A nanobody against bacteriocin-protection protein

The surface that this nanobody covers on bacteriocin-protection protein is built from helices and an adjoining loop. The helices present several acidic side chains, while the loop carries a glycine, a glutamine and a pair of arginines. All structures and binding outcomes described here are computed, and none is measured.

Target sequence: MSSSRVPGGVVHTLPADLRDVLSANPTALEAWRDITPLARNEFICWVEDAKQETTRARRIRRTKEELEEGQRRPCCWPGCKHRERTGH

Starting binder sequence: QVQLQESGGGLVQPGGSLRLSCAASGFTLRLYLMSWVRQAPGEGREWVSYITARGRRTYYADSVKGRFTIARDNVKNTLYLLMDSLKSDDTAVYYCARITYIGSPEKMGQGIDVWGQGTQVTVSS

The predicted pose of the binder on its target:
Amino acid sequence: MSSSRVPGGVVHTLPADLRDVLSANPTALEAWRDITPLARNEFICWVEDAKQETTRARRIRRTKEELEEGQRRPCCWPGCKHRERTGH
Amino acid sequence: QVQLQESGGGLVQPGGSLRLSCAASGFTLRLYLMSWVRQAPGEGREWVSYITARGRRTYYADSVKGRFTIARDNVKNTLYLLMDSLKSDDTAVYYCARITYIGSPEKMGQGIDVWGQGTQVTVSS
């Protein structure tokens, strides 16, 4: 599947480095296409919020891994700090 | 229509075994984290186990570790819970549940968007 067939988010365009990782990983790409446009936007936001390139690279890798594991939103475990706790 | 339907519950003696099944329809099971949650009479819901989309990692509550095994068959769109060495404390309604994400451990239920109907497991002499 070409990179032009990888959907972006609601507001955010899909950055090329994340697109390339998704395009190279069929299981992650299938999941990416299946989650909602809002969820895709959240993953893109998470990746782009990185201040350092090493953090950005890790978040791109984690996006692939989380999608392969069945996570459909970022920031869904105890170590994530970029969202405040939203409560119940 | 997205649906989860459990089966395989019943009455069993202490030390016995049961296999629960959960048939998924209306969505692609292999793209989701899936879980089992139980509710004993008069108590809140207790998560039991969850399994990653491809089945490569499994997680269990301490109360069931070593006795229960979660499994999935993504070709048949079916989730399983194999329960061995059953005790009276395992008596509960068992629900199959679809997870959209897992956040913090104390908020495990926040990421569940679809629940099954439940199947009764009764462990009694």

Numbering is sequential along each chain and follows no antibody scheme. In the binder's CDR1, R30 forms a salt bridge with target E30, L31 rests on target E30, A31 and D34, Y32 meets target R72, and L33 covers target E69, G70 and Q71. In CDR2, T52, A53 and R57 gather around target E69. In CDR3, T100, Y101 and I102 run alongside target Q71, R72 and R73.

Should the binder carry Y to F at position 32, its predicted affinity holds about steady. Tyrosine both lies against target R72 and hydrogen bonds to it, whereas phenylalanine keeps only the packing. The hydroxyl therefore seems to add little. The starting sequence remains the working design.

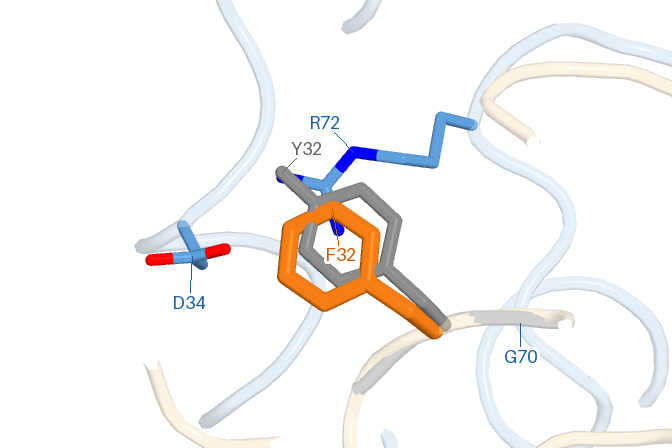
Y to F at position 32 near target D34, G70 and R72, with the old side chain gray, the new one orange and target residues blue. Throughout, dashed lines are the polar contacts of just the one model drawn; the discussion ignores those that don't recur across predictions.

In the presence of R to K at position 54, P to L at 105 and E to D at 106, modelled binding appears diminished. Binder R54 only grazes target T27 and E68, while lysine reaches T27 and hydrogen bonds to it. Neither CDR3 position makes lasting contact. Binder L31, however, loses its packing against target A31, which may offset the new bond. The mutations are dropped.

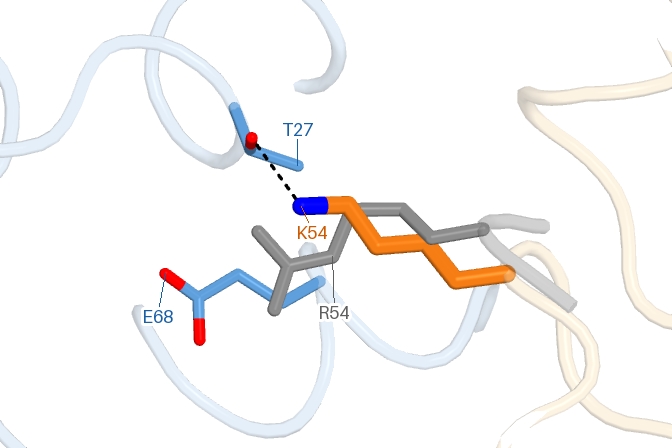
R to K at position 54, with target T27 and E68.

Swapped into the working design, Y to L at position 32 impairs predicted binding and is rejected. The variant cannot be placed reliably on the target. Since phenylalanine is tolerated here, the likely requirement is a flat aromatic ring against target R72, which a branched aliphatic side chain imitates poorly.

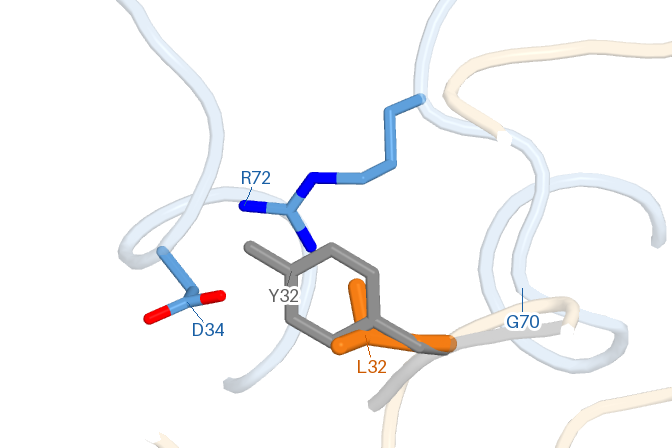
Y to L at position 32, with target D34, G70 and R72.

Should the binder carry G to R at position 103, its computed affinity rises. Glycine at this CDR3 position brushes target C76, and arginine extends to target C75, W77 and P78, but just as lightly. Such faint contacts do not explain the gain. The variant becomes the working design.

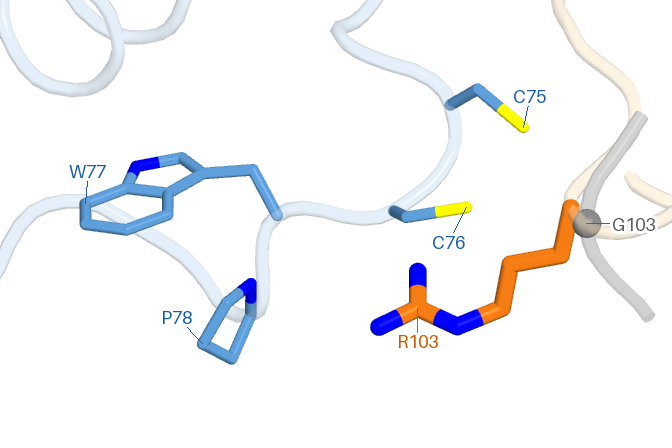
G to R at position 103, with target C75, C76, W77 and P78.

With L to I at position 33, T to S at 52 and G to S at 55, modelled binding appears greatly diminished. Isoleucine still covers target G70 and Q71, and position 55 stays clear of the target. The smaller S52 nearly loses threonine's contact with target E69, and binder L31 parts from target A31. Looser packing may be responsible, though no single mutation can be blamed, and the variant is discarded.

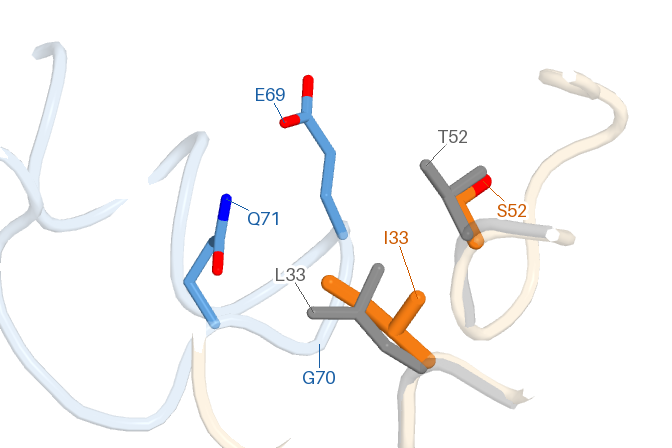
L to I at position 33 and T to S at 52, with target E69, G70 and Q71.

Introducing I to P at position 102 severely impairs predicted binding. The backbone of binder I102 hydrogen bonds to target Q71, whereas proline merely leans on that residue. Proline has no amide hydrogen and restricts the main chain, either of which could account for the loss. Isoleucine stays.

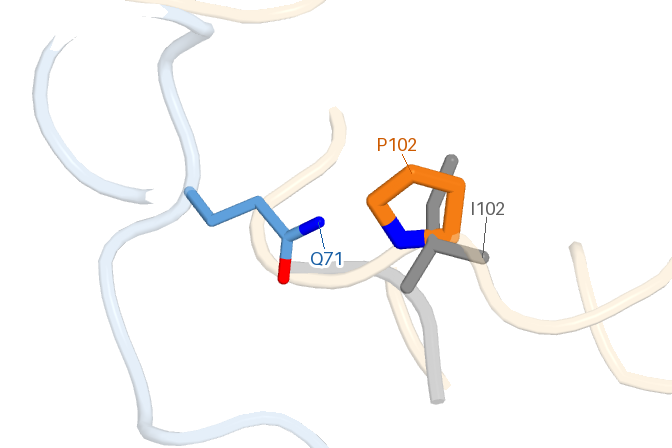
I to P at position 102, with target Q71.

Should the binder carry L to F at position 29, Y to F at 32 and L to I at 33, its affinity is expected to rise. Position 29 has no persistent target contact before or after. Binder F32 stays against target R72 without the hydrogen bond, and I33 covers target G70 and Q71 as leucine does. No new contact explains the improvement, which may reflect a better-shaped CDR1. All three mutations enter the working design.

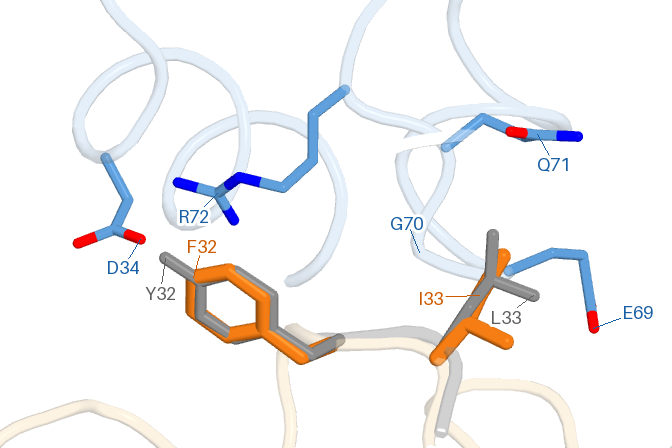
L to I at position 33 and Y to F at 32, with target D34 and E69 through R72.

In the presence of T to L at position 100, computed binding appears essentially unaffected. The hydrogen bond to target R72 joins backbone to backbone, so it can survive a change of side chain. Elsewhere, binder T52 loses a hydrogen bond to target E69 and binder A53 its packing there, without evident cost. Threonine is retained.

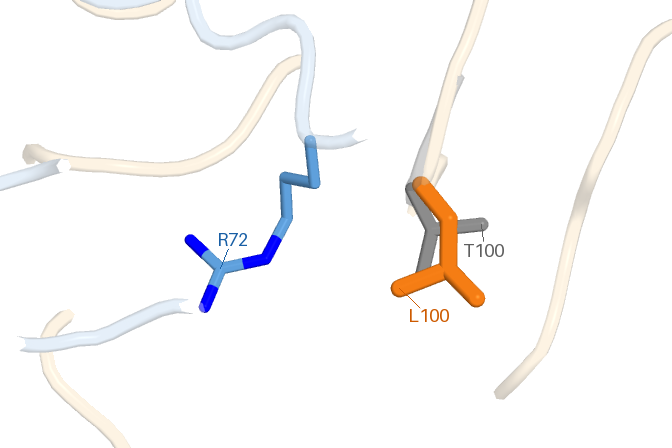
T to L at position 100, with target R72.

Swapped in together, T to S at position 52, T to I at 58 and I to V at 102 boost predicted binding. Serine preserves the hydrogen bond and packing with target E69, valine preserves the backbone bond to target Q71, and position 58 remains outside the interface. The new contacts arise nearby: binder R56 and R57 settle against target E69, and R57 forms a salt bridge with target E66. This suggests that CDR2 sits better on the acidic helix. The variant becomes the working design.

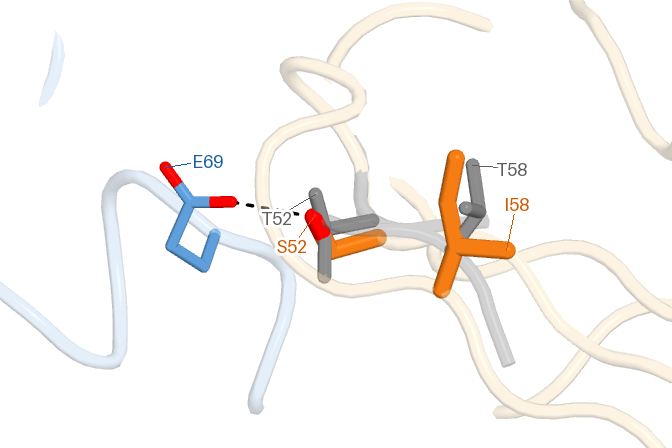
T to S at position 52 and T to I at 58, with target E69.

Should the binder carry F to I at position 32, A to K at 53 and R to K at 57, its predicted affinity falls steeply. No dependable bound structure emerges, so only the old contacts offer clues. The mutations remove the ring on target R72, add bulk where binder A53 lies close to target E69, and replace the arginine paired with target E66. Any of these could hurt, and none is kept.

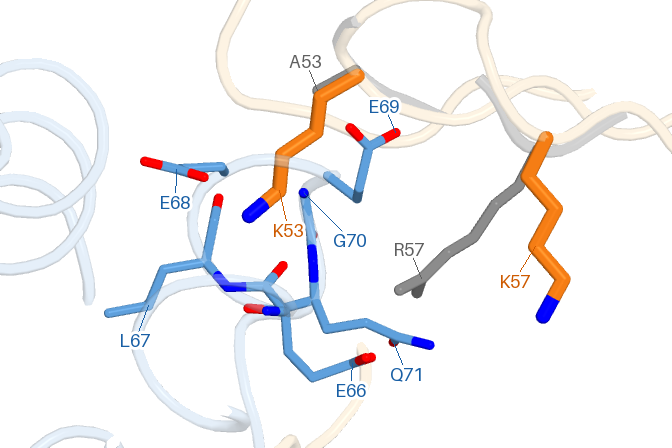
R to K at position 57 and A to K at 53, laid onto the working design's pose beside target E66 through Q71.

In the presence of R to S at position 57, V to I at 102 and R to G at 103, modelled binding appears diminished. Isoleucine keeps the backbone bond to target Q71. Glycine skims target C75 and C76 and removes a positive charge that now lies near target R73. Serine, however, forfeits the salt bridge to target E66 and most of the contact with E69, a plausible source of the loss. The working design stands.

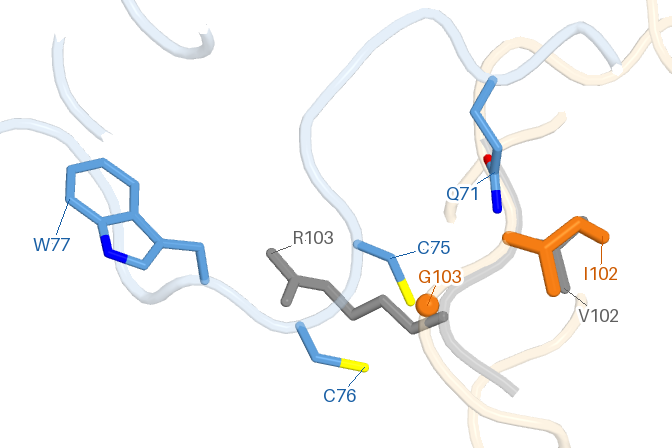
R to G at position 103 and V to I at 102, with target Q71, C75, C76 and W77.

Placed in the working design, I to L at position 33, A to H at 53 and R to D at 103 sharply impair predicted binding and are rejected. The variant's placement is too uncertain to read contacts from. Leucine is accommodated at 33 in earlier designs, so suspicion falls on histidine crowding the backbone bond to target E69, or on the charge reversal, although aspartate might have seemed a natural partner for target R73.

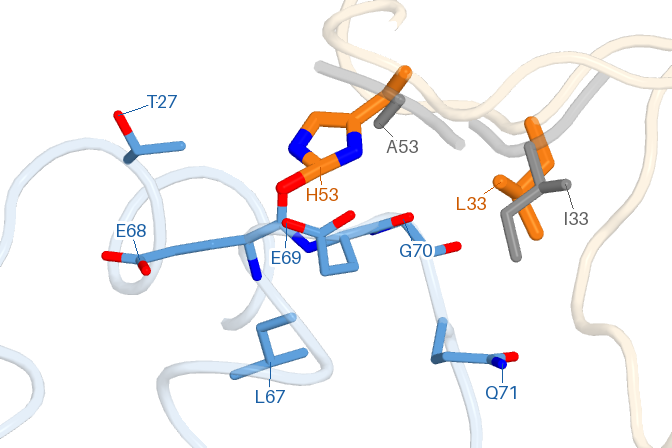
A to H at position 53 and I to L at 33, with target T27 and L67 through Q71.

Should the binder carry I to Y at position 33 and R to Y at both 54 and 57, its computed affinity drops a long way. Each tyrosine finds a surface: Y33 on target E69, G70 and Q71, Y54 on target T27, and Y57 on target E69. But the arginines' salt bridges to target E66, E68 and E69 disappear, as do the hydrogen bond from binder S52 and the packing of binder R56. Aromatic contact seems a poor substitute for charge pairing here, and the variant is set aside.

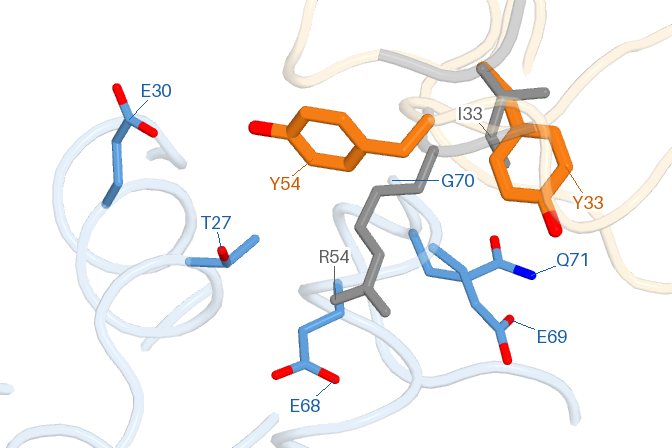
I to Y at position 33 and R to Y at 54, with target T27, E30 and E68 through Q71.

With T to L at position 28, S to K at 52 and Y to T at 101, modelled binding appears weaker. Position 28 remains marginal, and T101 exchanges tyrosine's packing on target R73 for a hydrogen bond to target Q71. Lysine gains a salt bridge to target E69, but binder R54 loses its own bridge to that glutamate, R56 leaves it, and R57 unpairs from target E66. The longer side chain may simply displace its neighbours. The mutations are not adopted.

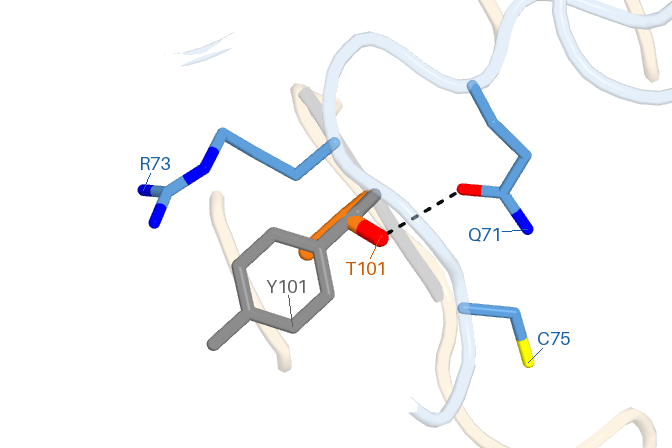
Y to T at position 101, with target Q71, R73 and C75.

Swapped into the working design, R to G at position 30, R to N at 57 and Y to R at 101 impair predicted binding. The new arginine lies along target R73 and C75 and hydrogen bonds to the backbone of target P74. That apparently fails to repay the salt bridges lost from binder positions 30, 57 and 54 to target E30, E66 and E69, respectively. The variant is dropped.

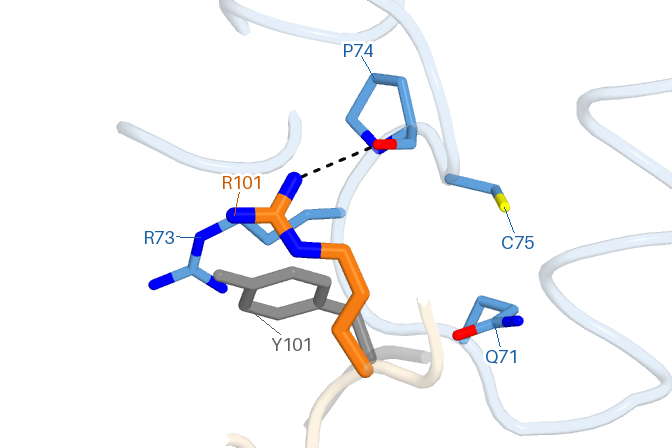
Y to R at position 101, with target Q71, R73, P74 and C75.

Should the binder carry R to N at position 30, I to L at 33 and Y to L at 101, its affinity is expected to fall. The leucines maintain the packing on target G70, Q71 and R73, while the short, neutral asparagine scarcely reaches target E30. The broken salt bridge is the most visible explanation, though it is not tested alone. The working design is unchanged.

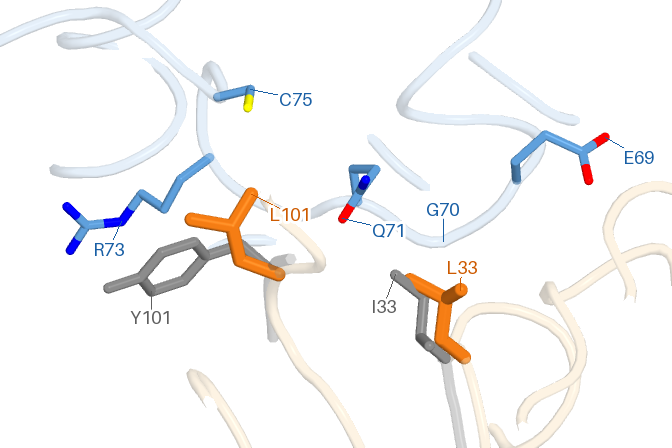
I to L at position 33 and Y to L at 101, with target E69, G70, Q71, R73 and C75.

In the presence of I to D at position 33, R to G at 57 and Y to P at 101, computed binding appears much diminished, and the model settles on no trustworthy arrangement. Aspartate may be repelled by nearby target E69, glycine cannot pair with target E66, and proline may distort CDR3 beside target R73. These effects cannot be separated, and the variant is discarded.

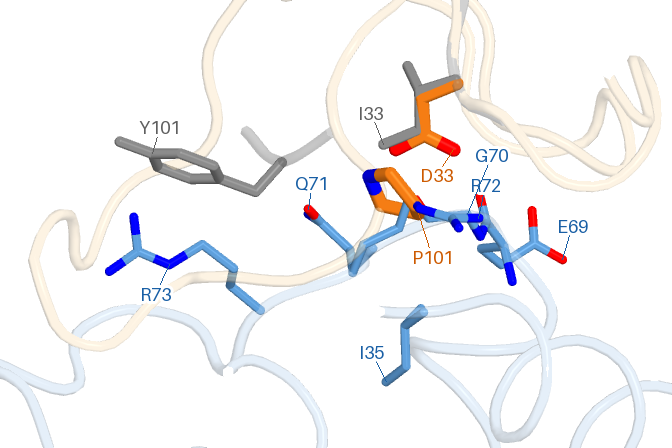
I to D at position 33 and Y to P at 101, laid onto the working design's pose beside target I35 and E69 through R73.

Introduced together, I to V at position 33, R to M at 56 and V to W at 102 strongly impair predicted binding. Valine reaches target G70 but no longer Q71, methionine leaves target E69, and tryptophan rests on target Q71 without the backbone hydrogen bond. Binder R57 also loses its bridge to target E66. The damage is probably shared among the loops, and none of the mutations is kept.

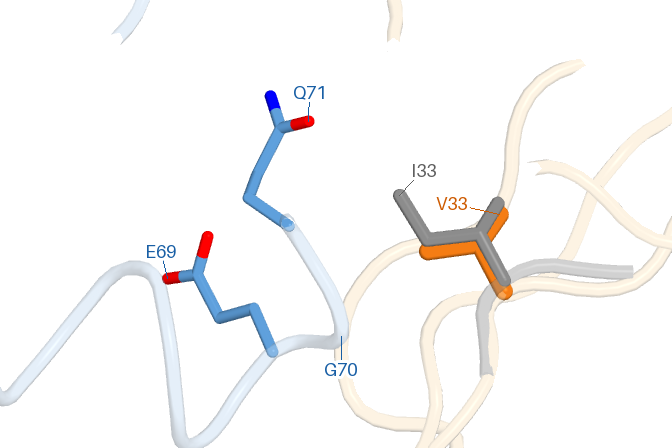
I to V at position 33, with target E69, G70 and Q71.

Should the binder carry L to F at position 31, F to Y at 32 and R to Y at 56, its predicted affinity falls sharply. Binder F31 still covers target E30, A31 and D34, and Y32 regains the hydrogen bond to target R72. Yet Y56 abandons target E69, binder R57 loses its bridge to target E66, and binder T100 stops packing against target R72. The new rings may unsettle the fit, and the variant is rejected.

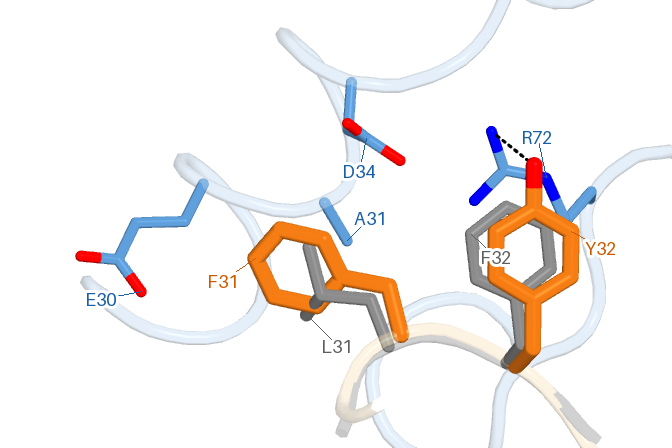
L to F at position 31 and F to Y at 32, with target E30, A31, D34 and R72.

The best design overall combines L to F at position 29, Y to F at 32, L to I at 33, T to S at 52, T to I at 58, I to V at 102 and G to R at 103. It is predicted to bind far better than the starting nanobody, and its interface is modelled with confidence.

Final binder sequence: QVQLQESGGGLVQPGGSLRLSCAASGFTFRLFIMSWVRQAPGEGREWVSYISARGRRIYYADSVKGRFTIARDNVKNTLYLLMDSLKSDDTAVYYCARITYVRSPEKMGQGIDVWGQGTQVTVSS

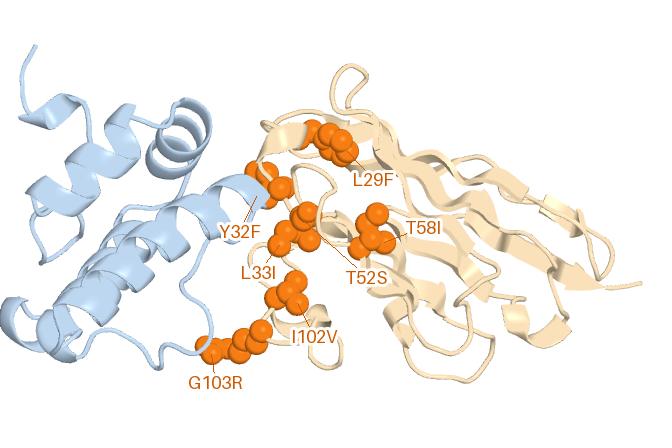
The final complex, with the target pale blue, the binder pale orange and side chains that differ from the start as orange spheres.

The predictions favor a binder that meets the acidic helices with arginines: R30 for target E30, and R54, R56 and R57 for target E66, E68 and E69. Every variant that replaces one fares worse, although always alongside other mutations. Small residues at binder positions 52 and 53 appear to leave room for these arginines while hydrogen bonding to target E69, and leucine at 31 serves for packing on the neighbouring helix.

Along the target loop, the predictions favor an aromatic ring at binder position 32 against target R72, a medium-sized aliphatic residue at 33 over target G70 and Q71, and tyrosine at 101 beside target R73. Binder positions 100 and 102 work mainly through backbone hydrogen bonds, preserved by threonine or leucine at the former and valine or isoleucine at the latter. Arginine is preferred to glycine at 103 for reasons the contacts leave open. The clearest things to avoid are proline at 102 and loss of the ring at 32. Combined mutations also argue against bulk at 52, 53 or 102, and against trading a salt bridge for extra packing.